The starting design is a 64-residue minibinder of three helices, and the predictions find no settled position for it on its target, phenazine biosynthesis protein phzB 2 from Oscillospiraceae. All structures and binding effects described here are computed rather than measured.

The target sequence, which may be one domain of the protein, is: MDFEIKYYDPADDALRQKNMQAVIGYMTAAGEDRLNRWKLFVDGPDSTLSLGFAGQKEPVVNRGIGNIRTTNESYVRDFPDWSFKNLVLRLTGDPNIIFVEADGAGTSLKAGTEERASTQHSEHSLHRFILEDGKIKHYTEFMNPINELLKLGFKMPY

The starting binder sequence is: GKEPREVLAGFTREERIVIVKGLIKNLKISLDVYTEAEGPNSENSRIIRLFIKTFENYLAELES

Each candidate is made from, and compared with, the parent sequence, meaning the best design up to that point.

## Candidate 1: positions 2, 18 and 19

If K2->L, V18->F and I19->L are tested together, the candidate should come out behind the parent sequence. The edits remove a charge from the binder's opening loop and reshape two hydrophobic side chains in its second helix. Neither version has a reliable placement, so contacts cannot explain the decline.

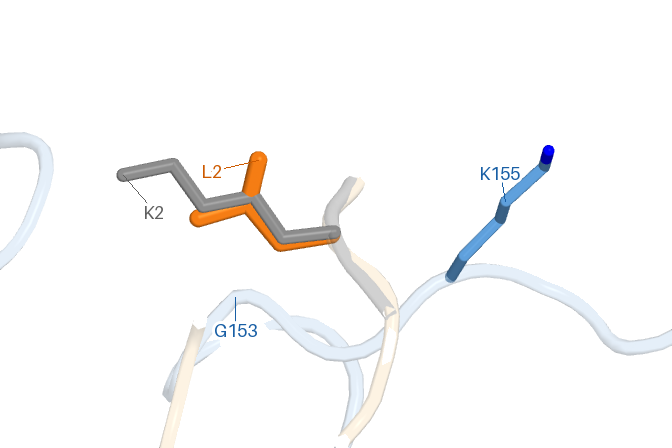
K2->L near target G153 and K155, with the old binder laid onto the new pose, the old side chain gray, the new one orange and target residues blue. Only one of the repeated predictions is pictured each time, with dashes for its possible hydrogen bonds; some don't hold up in repeat predictions, and the text doesn't count them.

## Candidate 2: positions 3, 8 and 34

Together, E3->D, L8->F and Y34->H are predicted to leave the design a weaker binder. They shorten an acid in the opening loop, enlarge a side chain in the first helix and put a smaller, more polar ring in the second. The binding position stays unresolved, and no single edit can be blamed.

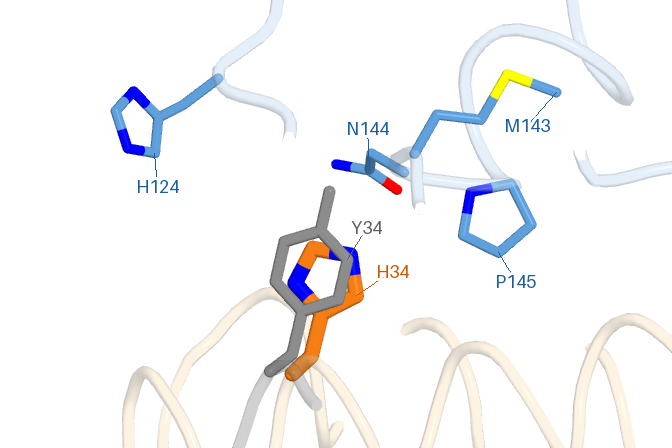
Y34->H beside target H124, M143, N144 and P145.

## Candidate 3: position 2

One would expect the K2->R variant to bind the target about as tightly as the parent sequence. Arginine preserves a long, positive side chain in the opening loop, which may be why little changes. The binder still has no definite placement, and the edit is not kept.

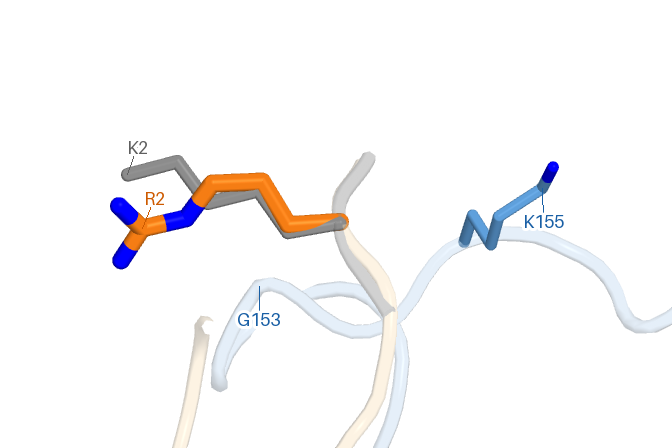
K2->R near target G153 and K155, with the old binder laid onto the new pose.

## Candidate 4: position 51

If F51->Q is tested, it should fall behind the parent sequence. A polar amide replaces an aromatic ring in the binder's third helix. The lost hydrophobic surface could matter for folding or binding, but neither design is placed well enough to tell.

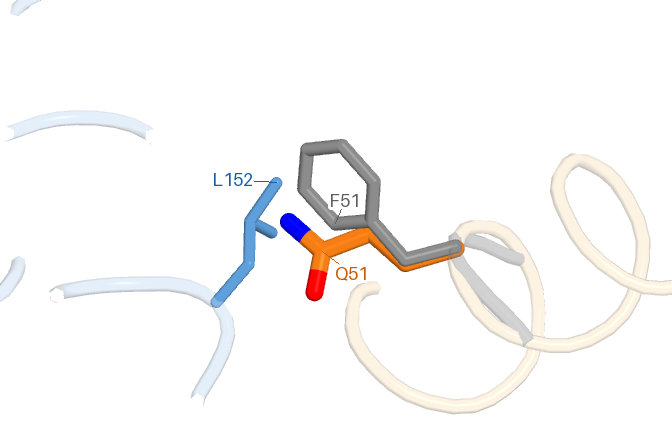
F51->Q near target L152, with the old binder laid onto the new pose.

## Candidate 5: position 18

V18->E is predicted to make the design a stronger binder, and it is carried forward. The binder now takes a defined position on the target, although the new glutamate in its second helix makes no lasting contact there. The benefit is presumably indirect, since the residue's own contacts do not explain it.

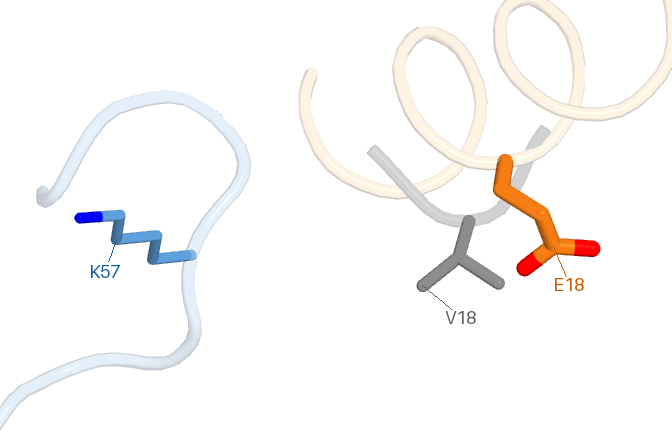
V18->E shown with target K57.

## Candidate 6: positions 2, 38 and 55

One would expect the variant with K2->R, E38->Q and F55->Y to bind far more weakly than the parent sequence. In the parent, binder K2 forms backbone hydrogen bonds with target G153 and K155, binder E38 lies near the similarly charged target E101, and binder F55 rests against target L149 and F154. The candidate loses its defined placement. Adding a hydroxyl to that hydrophobic contact is a plausible cost, though the three effects cannot be separated.

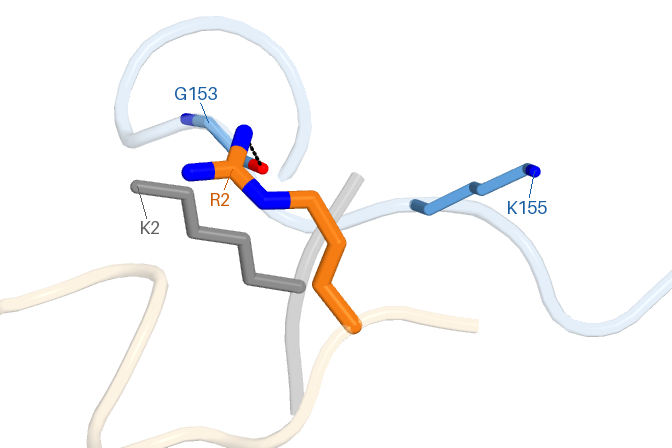
K2->R beside target G153 and K155.

## Candidate 7: position 38

If E38->K is tested, it should come out far ahead of the parent sequence. The old glutamate, in the binder's second helix, holds a negative charge close to target E101. Lysine forms a salt bridge with that residue and lies against both it and target R90. Turning repulsion into attraction probably explains the gain, and apparently outweighs the nearby positive charge of target R90.

Elsewhere, binder F51 gains contact with target M156, while binder N44 and L50 lose their packing against target I146 and Y158, respectively. The edit joins V18->E in the parent sequence.

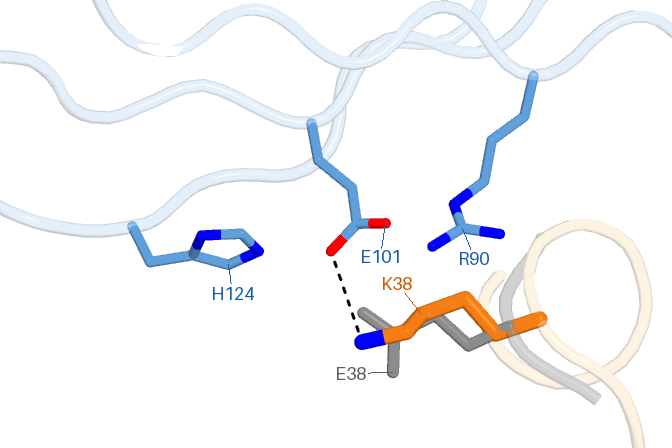
E38->K among target R90, E101 and H124.

## Candidate 8: positions 3, 19 and 23

E3->D, I19->V and L23->D leave the design a much weaker binder in the predictions, with no dependable placement. In the parent, binder E3 forms a salt bridge with target K155, binder I19 touches target Q56, and binder L23 fits against target G55, Q56 and F154. The first two edits shorten contacting side chains, and the third puts a charge where leucine provides nonpolar packing. Any of these could contribute.

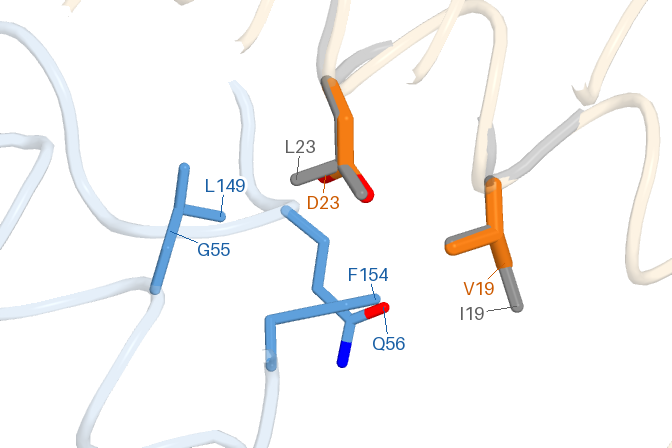
L23->D and I19->V near target G55, Q56, L149 and F154, with the variant laid onto the earlier design's pose.

## Candidate 9: positions 2, 38 and 51

One would expect the variant carrying K2->H, K38->R and F51->L to bind far less tightly than the parent sequence. The edits reach the hydrogen-bonded opening loop, the salt bridge to target E101, and the ring that meets target I146, L149, M156 and P157. Arginine keeps the charge and leucine stays hydrophobic, yet no clear binding position survives. Side-chain shape may matter, although the loop edit could also be responsible.

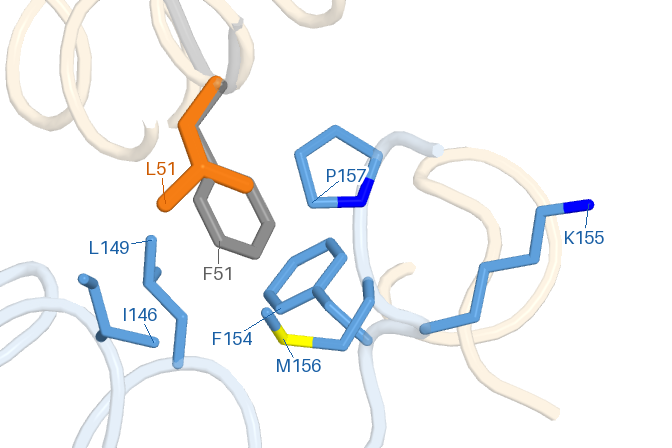
F51->L near target I146, L149, M156 and P157, with the variant laid onto the earlier design's pose.

## Candidate 10: positions 33, 36 and 47

If V33->S, E36->D and I47->L are tested together, they should finish far behind the parent sequence. Binder V33 normally lies against target F99, L126 and F142, and binder E36 also meets target F99. In the third helix, binder I47 contacts target I146 and M156 through Y158. The candidate cannot be reliably placed, perhaps because it offers less nonpolar surface to the target's strands, or because leucine branches differently from isoleucine.

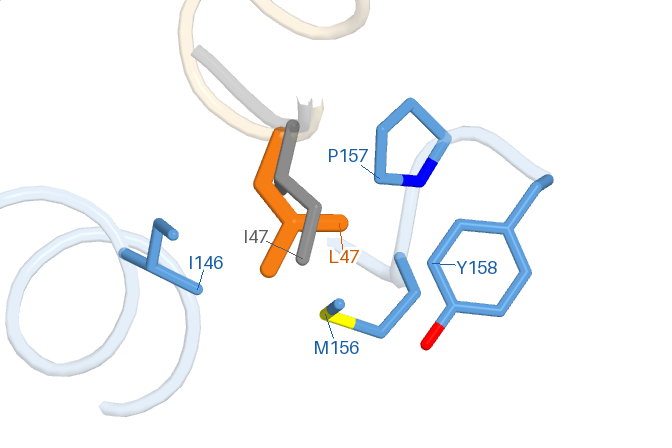
I47->L near target I146, M156, P157 and Y158, with the variant laid onto the earlier design's pose.

## Candidate 11: position 43

E43->R is predicted to leave the design a far weaker binder. The glutamate, in the binder's third helix, has no persistent target contact, yet reversing its charge leaves the binding position unresolved. The contacts do not account for this, and a changed balance of charge within the binder is only a possibility.

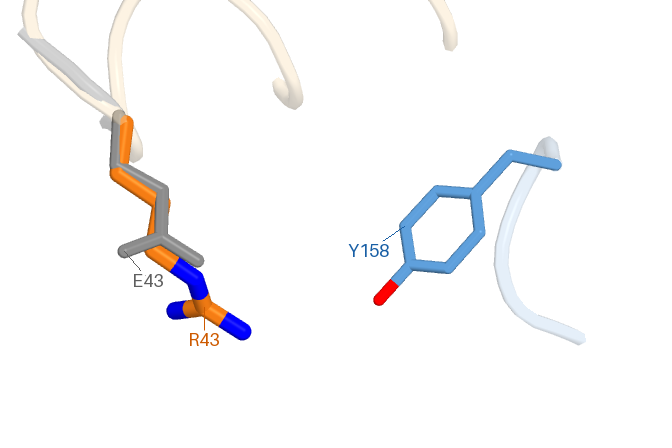
E43->R near target Y158, with the variant laid onto the earlier design's pose.

## Candidate 12: position 51

One would expect the F51->H variant to bind much more weakly than the parent sequence. Phenylalanine sits against the nonpolar target residues I146, L149, M156 and P157, whereas the histidine variant finds no settled position. Histidine is also a ring, but a smaller and more polar one. Together with the glutamine result, this suggests that the position needs hydrophobic bulk.

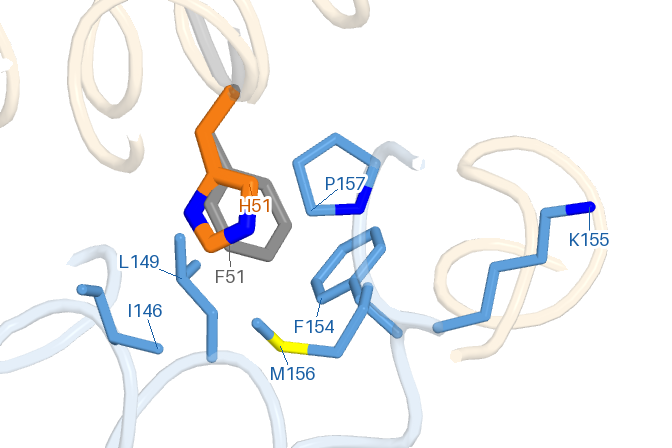
F51->H near target I146, L149, M156 and P157, with the variant laid onto the earlier design's pose.

## Candidate 13: position 45

If S45->V is tested, it should come out roughly level with the parent sequence. Neither side chain at this third-helix position engages the target consistently, so the added hydrophobic surface probably has nothing there to cover. Serine is retained.

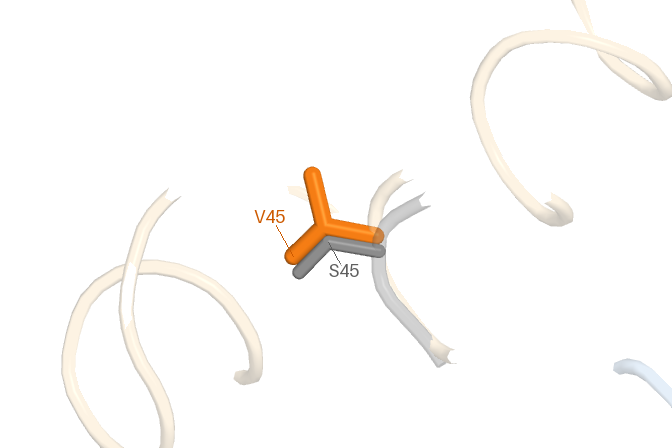
S45->V, with no target residue close enough to be drawn.

## Candidate 14: positions 2, 50 and 51

K2->D, L50->I and F51->S together leave the design with far weaker predicted binding and no clear placement. The first reverses a charge in the hydrogen-bonded loop, the second reshapes a side chain touching target P157, and the third removes the ring from the target's hydrophobic patch. Loss of that ring is a likely contributor, given the other results at binder position 51, but it is not isolated here.

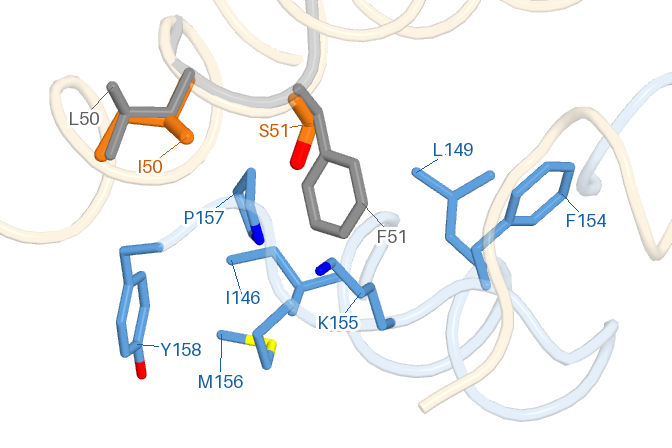
F51->S and L50->I near target I146, L149 and F154 through Y158, with the variant laid onto the earlier design's pose.

## Candidate 15: position 2

One would expect the K2->Q variant to bind more weakly than the parent sequence. The lysine's backbone hydrogen-bonds to the backbone of target G153 and K155, whereas glutamine only grazes those residues. Binder I47 also loses contact with target P157. Glutamine offers the same backbone groups, so the side chain may help determine how the loop lies against the target.

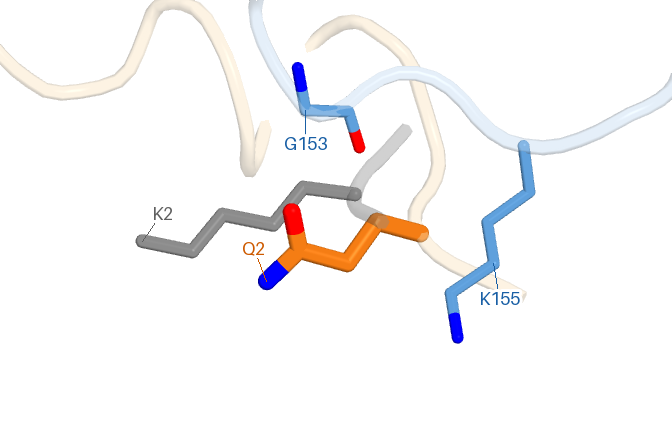
K2->Q beside target G153 and K155.

## Candidate 16: positions 18, 43 and 44

If E18->V, E43->R and N44->D are tested together, they should come out ahead of the parent sequence. All three are carried forward. Binder position 18 returns to valine, still without a lasting target contact. Binder R43 now brushes target M156 and Y158, and binder D44 lightly touches target N144 and I146, where the asparagine only skims the latter. Binder L50 regains target Y158, while binder L23 and F51 lose target F154 and M156, respectively.

These small shifts do not clearly explain the gain. E43->R is strongly unfavorable alone, so its effect evidently depends on its companions. The adjacent aspartate may offset its charge, but no candidate separates that pairing from the restored valine.

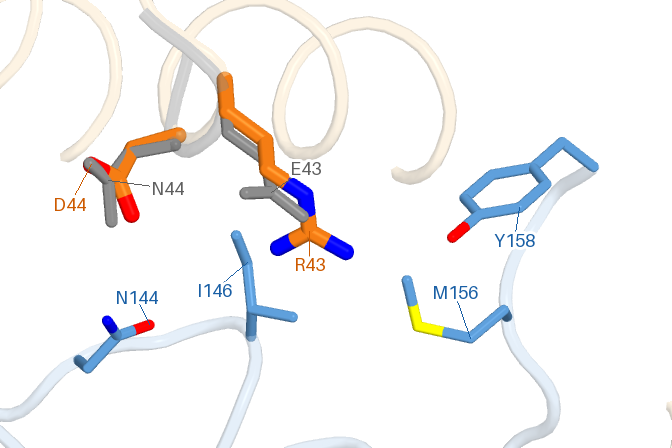
N44->D and E43->R beside target N144, I146, M156 and Y158.

## Candidate 17: position 33

V33->F is predicted to leave the design a much weaker binder. In this parent, the valine touches target F142, and phenylalanine reaches target L126 as well. Binder Y34 gains a hydrogen bond to the backbone of target H124 and a contact with target N144, and binder I19 reaches target K57.

However, binder L23 loses target G55 and Q56, and binder N26 loses its hydrogen bond to the backbone of target G55. The larger ring may shift the second helix, trading a valuable fit against this target loop for less useful contacts.

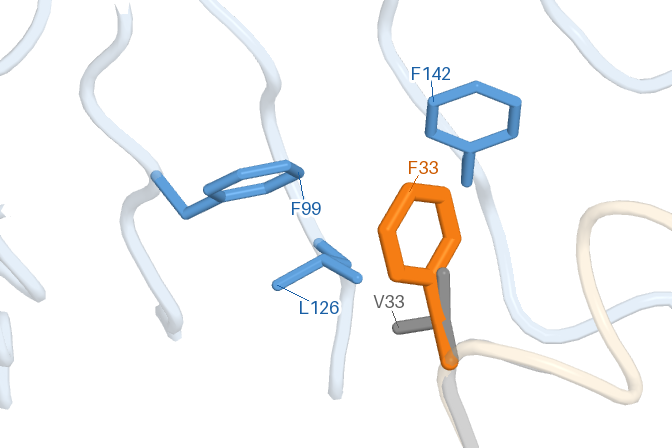
V33->F near target F99, L126 and F142, with the old binder laid onto the new pose.

## Candidate 18: position 50

One would expect the L50->M variant to bind about as tightly as the parent sequence. Both side chains reach from the third helix to target P157 and Y158, and their similar size and hydrophobicity probably make them interchangeable here. Leucine is retained.

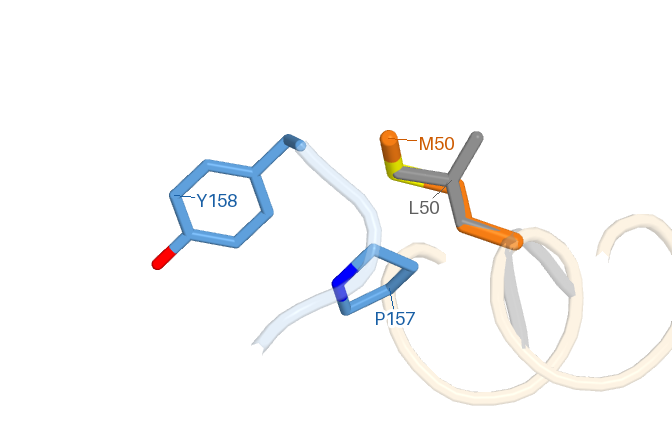
L50->M beside target P157 and Y158.

## What the target asks of a binder

The best design overall is candidate 16, which is predicted to bind far better than the start. It carries E38->K, E43->R and N44->D, the earlier edit at position 18 having been reversed.

Its sequence is: GKEPREVLAGFTREERIVIVKGLIKNLKISLDVYTEAKGPNSRDSRIIRLFIKTFENYLAELES

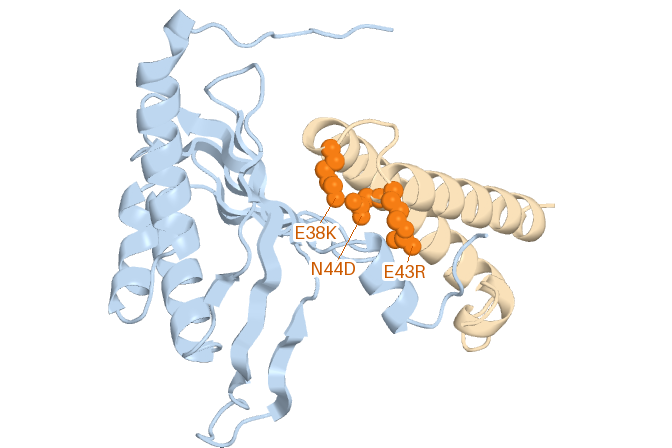
The whole final complex, with the target pale blue, the binder pale orange and the side chains that differ from the start as orange spheres.

The predictions favor a binder that covers the target's hydrophobic surface from P145 to Y158 with nonpolar side chains, supplied here chiefly by binder L27, I47, I48, L50, F51 and F55. Phenylalanine is preferred at binder position 51, while position 50 accepts leucine or methionine. Against the target's strands, they favor lysine at binder position 38, opposite target E101, and a compact valine at position 33, with binder Y34, E36 and A37 completing the packing.

Polar contacts appear to hold the remaining edges. Binder K2 pairs with the backbone of target G153 and K155, binder N26 hydrogen-bonds to the backbone of target G55 and K57, and binder E3 and K25 form salt bridges with target K155 and E58, respectively. On the binder, the predictions argue against an acid at position 38, a polar residue at 51, a bulky ring at 33 and glutamine at 2, and they support arginine at 43 only in the company of D44 and V18.